Researcher: The nanobody covers a helix and a neighbouring loop and strand on a BLUF domain-containing protein, and reaches the target's C-terminal end.

Target: MDASKPRLCRLIYFSSVSSHLQESDLDDILAESIKRNERDGITGLLAYDEFNFMQVLEGEEDAVNRLYLGITADPRHQDVRLIQYEQIDHCQFDDWAMALAKLPEVPGNYINKLYGGFKPQLFSTRDALIYFNFLRNYLKRAA

Starting nanobody: QVQLQESGGGLVQPGGSLRLSCAASGTTYGLYLLGWYRQAPGKERELVASITRSGKAEYAESVEGRFTISRDNVKNTLYLQMNSLKPEDTAMYYCRDSASRSWGQGTQVTVSS

Backbone model:
Amino acid sequence: MDASKPRLCRLIYFSSVSSHLQESDLDDILAESIKRNERDGITGLLAYDEFNFMQVLEGEEDAVNRLYLGITADPRHQDVRLIQYEQIDHCQFDDWAMALAKLPEVPGNYINKLYGGFKPQLFSTRDALIYFNFLRNYLKRAA
Amino acid sequence: QVQLQESGGGLVQPGGSLRLSCAASGTTYGLYLLGWYRQAPGKERELVASITRSGKAEYAESVEGRFTISRDNVKNTLYLQMNSLKPEDTAMYYCRDSASRSWGQGTQVTVSS
């Protein structure tokens, strides 16, 4: 790897919420995440429902690692589980500092049908990537 | 594909007031953090104020107490009320949706006697 270039990674994780979040609580969490991502050159997508977060983060490896450690220490996230960590040559989800898909407001995709809903705790790495590719394409059309 | 359009800039005397508006279109997602930035000639673009969808606002130290950011979530419009304007507030003012990394085209504010 060229030492003069930042090493990029993709990180996907799932977490559960400690309780049902109010809409205003989510807005504040999202604003904090967007500020962090802009500051640190991180991009990504967040999918969520009443019970679950699943997030993809891409950017420079040290920045993404620091962000993930902060997420695991954040009491608003429970049962944080890493789904994927991979060094990458190019970011795939870099249209947004953070875009959101609130389920079920997003039309169902194949992965939702396979699992009978949004169940990121059951997703394989492949499932999660397919899910986020669907969300990326959906959000580009809706935007 | 968020589209942002600023308006309300102009020429004003020191001590005067202006109200900037920014209309957002092309999305129902991604307006979770809106902000006003400004860029004076030869300077870096800097954050002036930001506001979350729930209404929590933050301000640059240089404008706190003089500027008020607000938003109308029904009309998807962002505002900046600028009072007690000073010559150093002269800049091009830009609306930003931070989630989508989108910028408006800018509106010029000039404060001079």

Modeller: Every structure and binding verdict here comes from computation, not experiment. Numbering is sequential along each chain, rather than by an antibody scheme. Substitutions are made in the nanobody, always on the best design so far, the template.

Researcher: Is R53K, K56R and A99S a neutral change for binding?

Modeller: No, it's predicted to be detrimental, with no reliable placement on the target. In the template, R53 forms a salt bridge with target D27, K56 grazes target D28, and binder A99 pairs its backbone with target A97 and M98. The loss can't be assigned to one substitution.

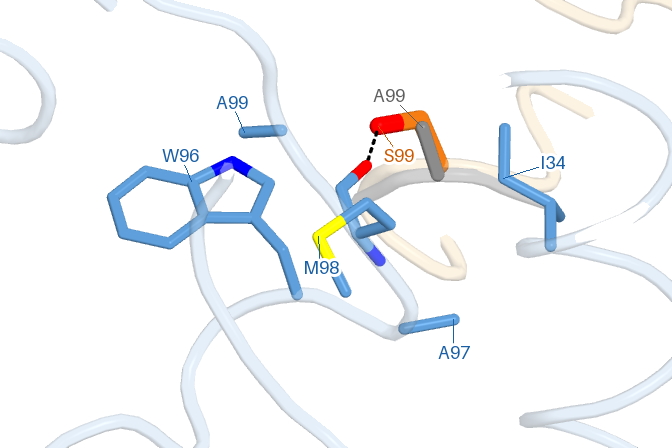
A99S near target I34, A97 and M98, with the old side chain gray, the new orange and target residues blue. Only one of the repeated predictions is pictured each time, with dashes for its possible hydrogen bonds; the description keeps to bonds found in a majority of the models.

Researcher: If we make Y29F, E58D and S98M, do we lose affinity?

Modeller: Yes, predicted affinity falls sharply, and the pose is uncertain. Y29 loses the hydroxyl from a ring resting against target L139 and A142. E58D shortens the partner of target K35, and methionine cannot replace S98's hydrogen bond to target E38.

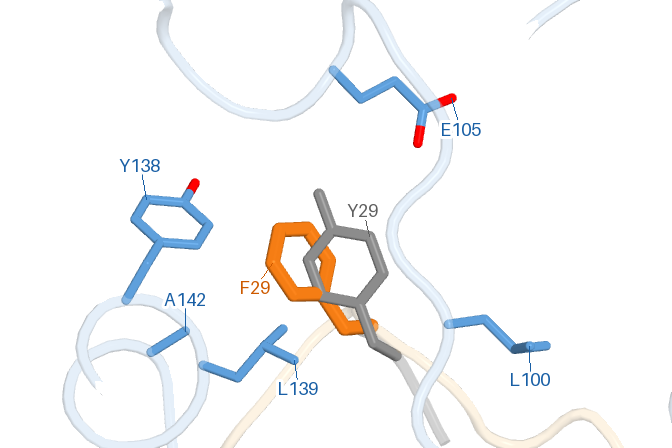
Y29F near target L139 and A142.

Researcher: Give a verdict on Y29N, Y32I and R53K: tighter, looser or the same?

Modeller: Tighter, by prediction, so this becomes the template. N29 trades target L139 and A142 for hydrogen bonds to the target backbone at M98 and L100. I32 keeps target L30 and L100 and adds A31 and I34, a hydrophobic patch suited to a branched side chain. These gains may outweigh K53's loss of the salt bridge to target D27.

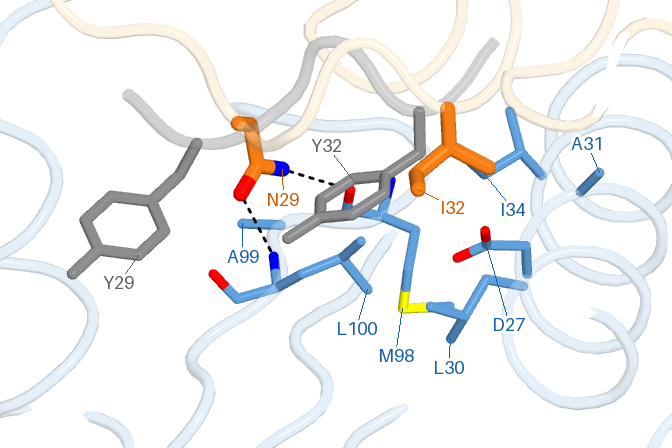
Y32I and Y29N near target L30, I34, M98 and L100.

Researcher: I only have budget for improvements. Does T27Q, N29G and R96W qualify?

Modeller: It doesn't; predicted binding drops steeply, without a dependable pose. T27's hydrogen bond to target A142 is put at risk, glycine removes N29's amide, and tryptophan cannot make R96's salt bridge with target E38.

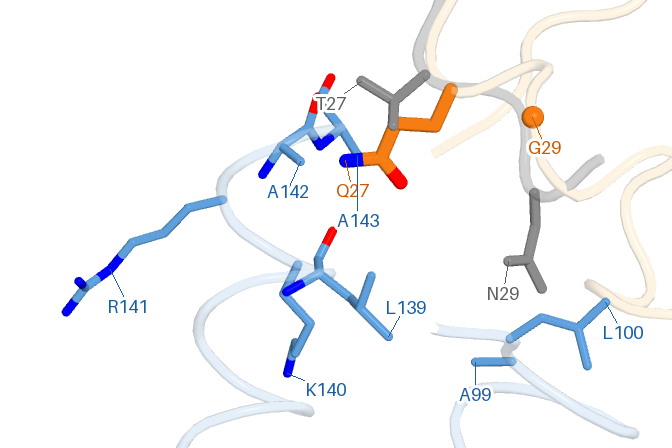
N29G and T27Q, overlaid on the template's pose, near target L100, A142 and A143.

Researcher: Tell me plainly whether L33Y, E58D and S98M help or harm.

Modeller: They harm predicted binding. Y33 adds target A31 to I34 and K35, and D58 still pairs with K35. M98 loses the hydrogen bond to target E38, a plausible cost even though binder R101 gains a salt bridge there.

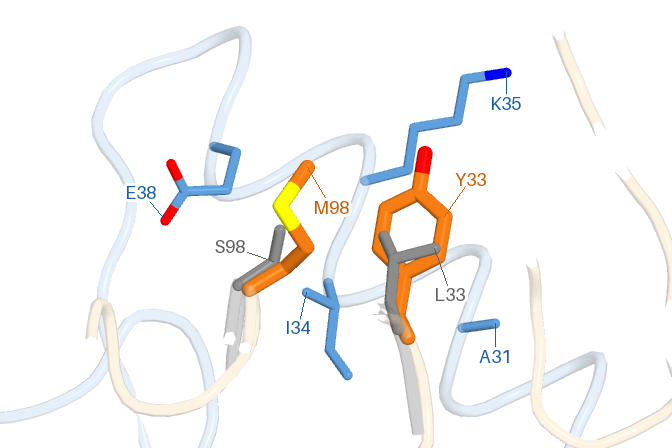
L33Y and S98M near target I34, K35 and E38.

Researcher: Is N29S, I32Y and S98D neutral?

Modeller: No, the prediction is detrimental. S29 loses the bonds to the target backbone. Y32 gains target D27 and a hydrogen bond to Y48 but gives up A31 and I34. D98 brings negative charge near target E38 and loses that hydrogen bond, while binder R101 switches from target D94 to E38.

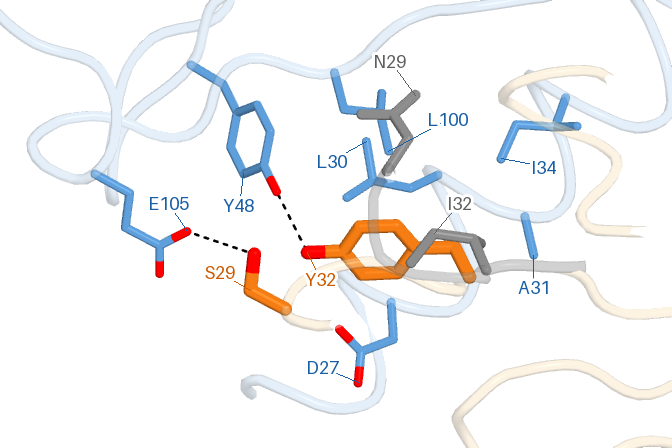
I32Y and N29S near target L30, I34, Y48 and L100.

Researcher: Do N29I, S54I and A99M cost affinity?

Modeller: Yes, a great deal in the prediction, which finds no trustworthy pose. Isoleucines cannot reproduce the side-chain hydrogen bonds of N29 or of S54, which meets target D28. Methionine may also crowd the backbone pairing beside target I34.

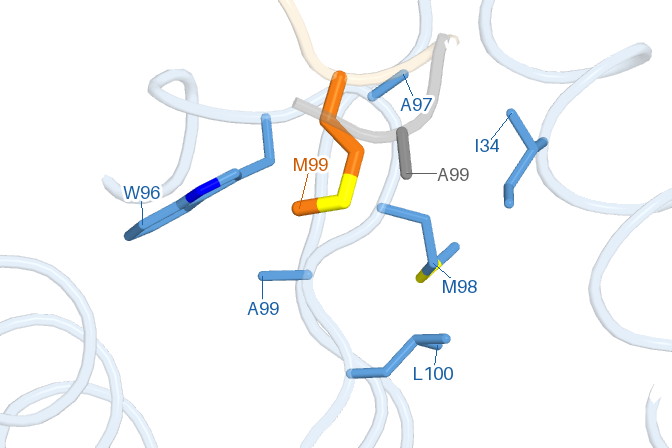
A99M, overlaid on the template's pose, near target I34, A97 and M98.

Researcher: Your verdict on K53R, S100N and R101P?

Modeller: Much looser, as modelled, with the placement unresolved. K53 and S100 make only glancing contacts in the template, but R101 hydrogen-bonds to target D94's backbone and lies against W96 and A97. Proline lacks that reach and constrains the backbone, making it a suspect.

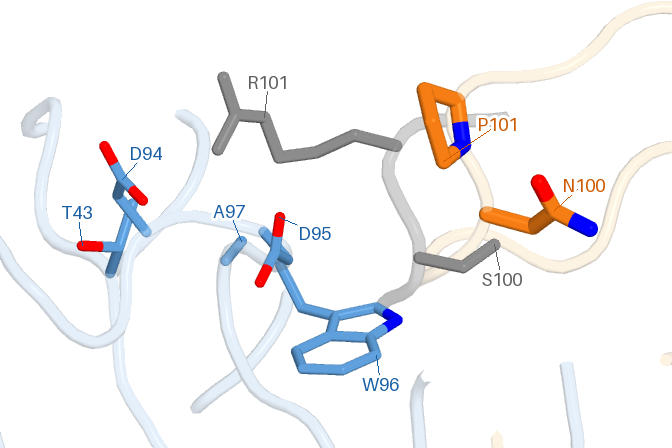
R101P and S100N near target D94, W96 and A97.

Researcher: Does T28I with T52I earn a place in the budget?

Modeller: It does; predicted binding goes up, and both enter the template. Binder position 28 has no consistent contact before or after. I52 keeps target A31 and adds D28, perhaps covering the helix better with its larger nonpolar surface. Binder R101 also gains a hydrogen bond to target D95's backbone.

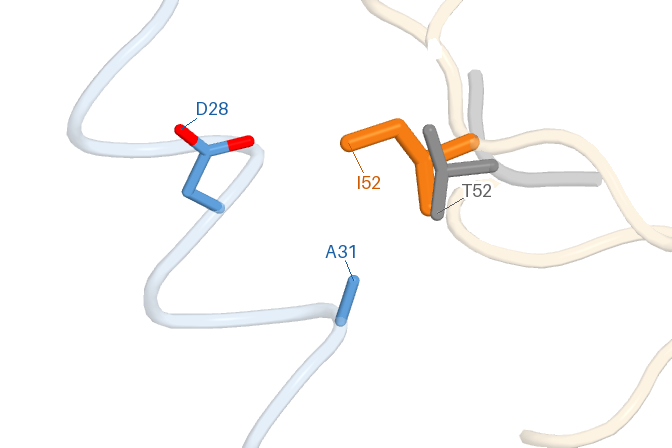
T52I near target D28 and A31.

Researcher: Do N29Y, S98L and A99S help or harm?

Modeller: They harm predicted binding badly. Y29 exchanges the hydrogen bond to target L100 for contact with L139, L98 loses the bond to target E38, and R101 lets go of target D95. S99 still bonds to target A97 and M98, so the other losses look likelier causes.

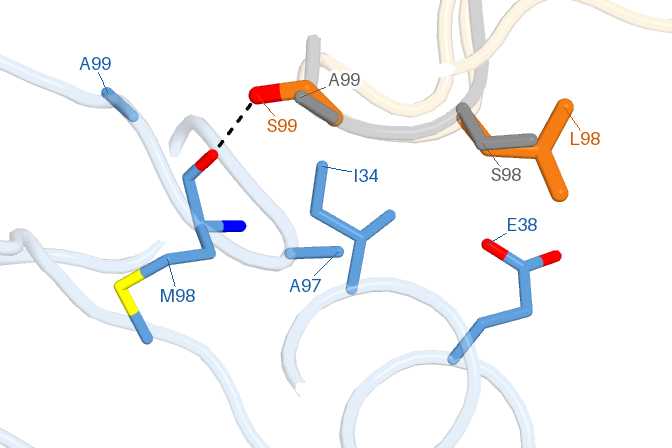
A99S and S98L near target I34, E38, A97 and M98.

Researcher: Is I52Y with S54R neutral?

Modeller: No, it's predicted to be strongly detrimental. Y52 keeps target A31 but loses D28, and R54 merely retains serine's contact with target S24. K53 leaves target D27 and R101 leaves target D95, suggesting that the added bulk disturbs the fit.

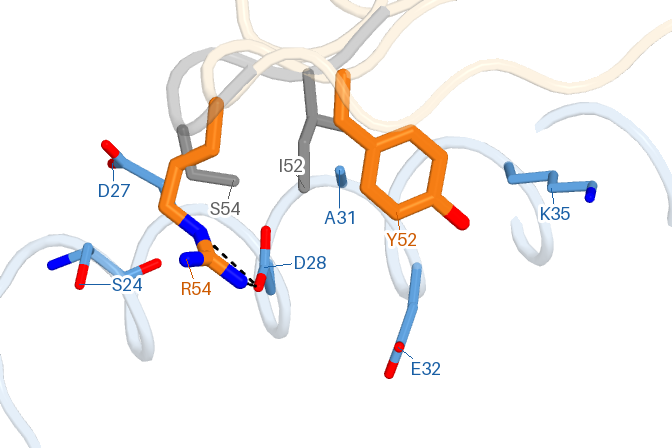
I52Y and S54R near target S24, D28 and A31.

Researcher: If we make L33F and S54Y, do we lose affinity?

Modeller: Yes, the predicted loss is large, and no pose is convincing. L33 sits against target I34 and K35, and S54 against target S24. Rings may crowd this helix, although tyrosine at 33 did retain a pose earlier.

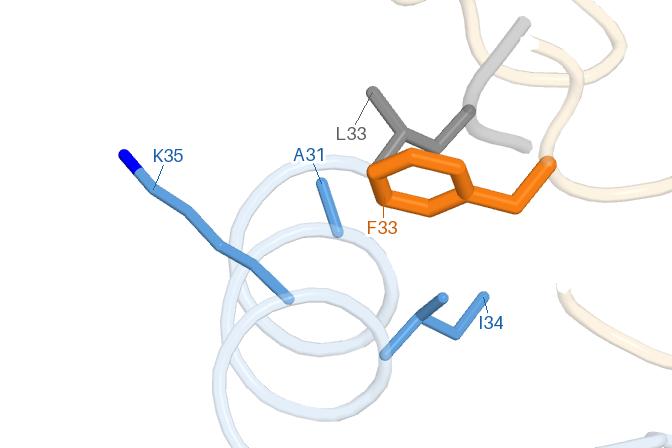
L33F near target A31, I34 and K35.

Researcher: Tighter, looser or the same with L33D, S54N and S100D?

Modeller: Far looser in the prediction, with no settled placement. D33 would put a charge against hydrophobic target I34, and D100 an acid near target D95, which S100 only brushes. Either could hurt, as could enlarging S54 beside target S24.

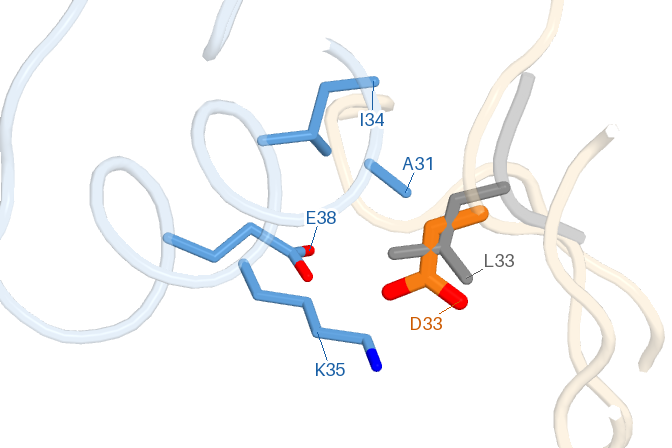
L33D, overlaid on the template's pose, near target I34, K35 and E38.

Researcher: Is S98M with R101K worth the budget?

Modeller: No; predicted binding goes down. M98 loses the hydrogen bond to target E38, and I52 shifts from target D28 to D27. K101 stays against target W96 and A97 but loses the backbone bonds to D94 and D95, which arginine's broad guanidinium group probably spans better.

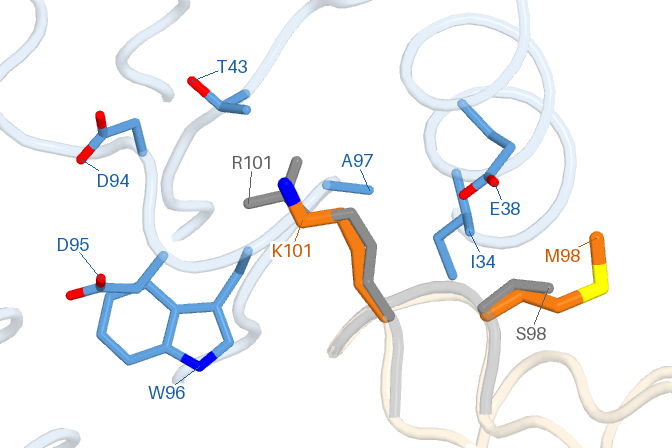
R101K and S98M near target E38, D94 and D95.

Researcher: Plainly, do I28V and N29E help or harm?

Modeller: Neither, really; predicted binding is about level, and the template stays. Binder position 28 still lacks a lasting contact, and E29 has none either. Losing N29's hydrogen bond to target L100 therefore appears tolerable here.

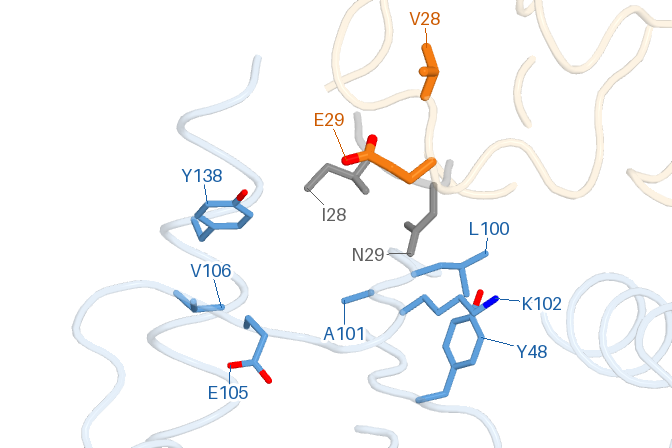
N29E and I28V near target L100, E105 and Y138.

Researcher: Is N29R, S54A and A99L neutral?

Modeller: No, it's severely detrimental in the prediction, and the pose is doubtful. R29 replaces a small amide beside target L100, and A54 drops a hydroxyl beside target S24. Leucine at binder 99 might obstruct the pairing with target A97 and M98, though nothing isolates it.

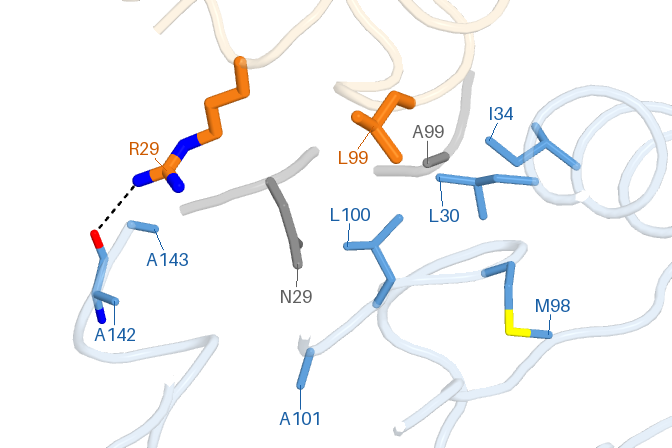
A99L and N29R near target I34, M98 and L100.

Researcher: Do we lose affinity with L31F and A57T?

Modeller: No, we're predicted to gain it, and both join the template. Neither position touches the target consistently, before or after. Binder Q1 turns its contact with target A143 into a backbone hydrogen bond, while R101 loses its bond to target D95. The contacts don't clearly explain the gain.

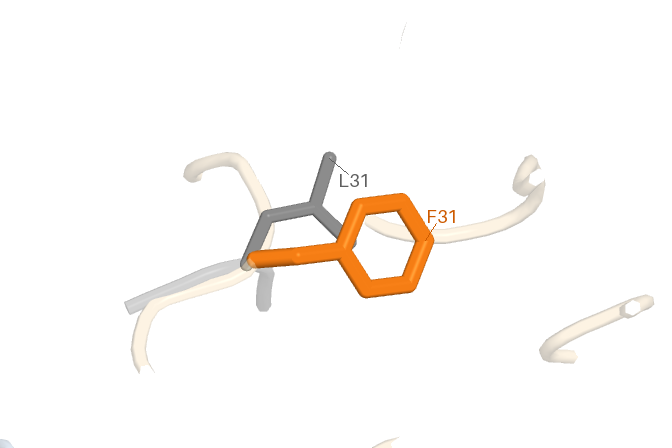
L31F, with no target residue close enough to draw.

Researcher: And the verdict on G26L, S98T and A99E?

Modeller: Much looser, by prediction. L26 loses glycine's faint contact with target A143, and Q1 loses its bond there. T98 touches target I34 and E38 without serine's hydrogen bond. E99 keeps the pairing with target A97 and bonds to L100 instead of M98, but brings charge into largely nonpolar surroundings.

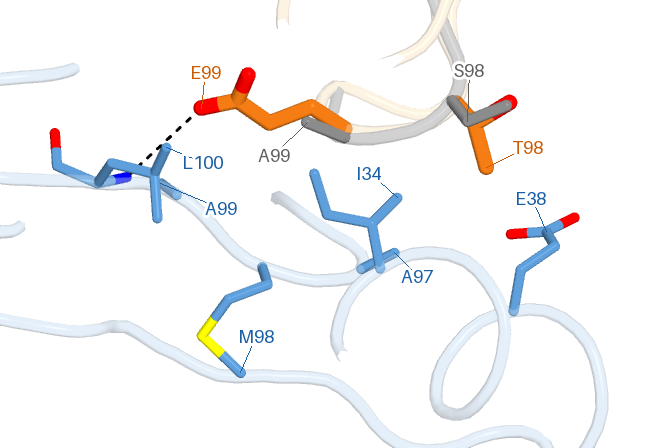
A99E and S98T near target I34, E38, A97 and L100.

Researcher: Which design is best overall?

Modeller: The one carrying T28I, Y29N, L31F, Y32I, T52I, R53K and A57T. Its predicted binding is far better than the start's, with moderate confidence in the interface. In this final model, I28 rests against target Y138 and A142, and N29 hydrogen-bonds to target E105.

Final nanobody: QVQLQESGGGLVQPGGSLRLSCAASGTINGFILLGWYRQAPGKERELVASIIKSGKTEYAESVEGRFTISRDNVKNTLYLQMNSLKPEDTAMYYCRDSASRSWGQGTQVTVSS

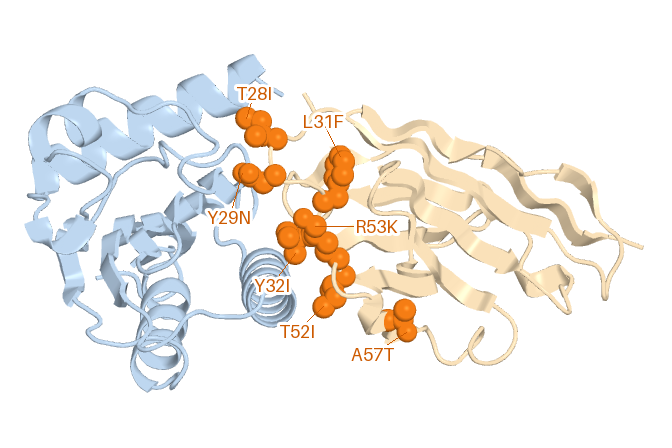
The final complex, target pale blue and binder pale orange, with substituted side chains as orange spheres.

Researcher: What does this target want from a binder?

Modeller: The predictions favor branched hydrophobic side chains along its helix: binder I32 against target L30, A31, I34 and L100, binder L33 against I34 and K35, and binder I52 against D28 and A31. They favor keeping charged and polar partners around that patch, with binder E58 meeting target K35, and binder R96 and S98 meeting target E38. In CDR3, they favor a small A99 pairing its backbone with target A97 and M98, and R101 reaching target D94. Asparagine suits binder position 29, though glutamate appears tolerated.

They disfavor replacing binder S98, A99 or R101, and adding bulk at 54 or rings at 33 and 52. Those substitutions all came in combinations, so each individual preference remains an inference.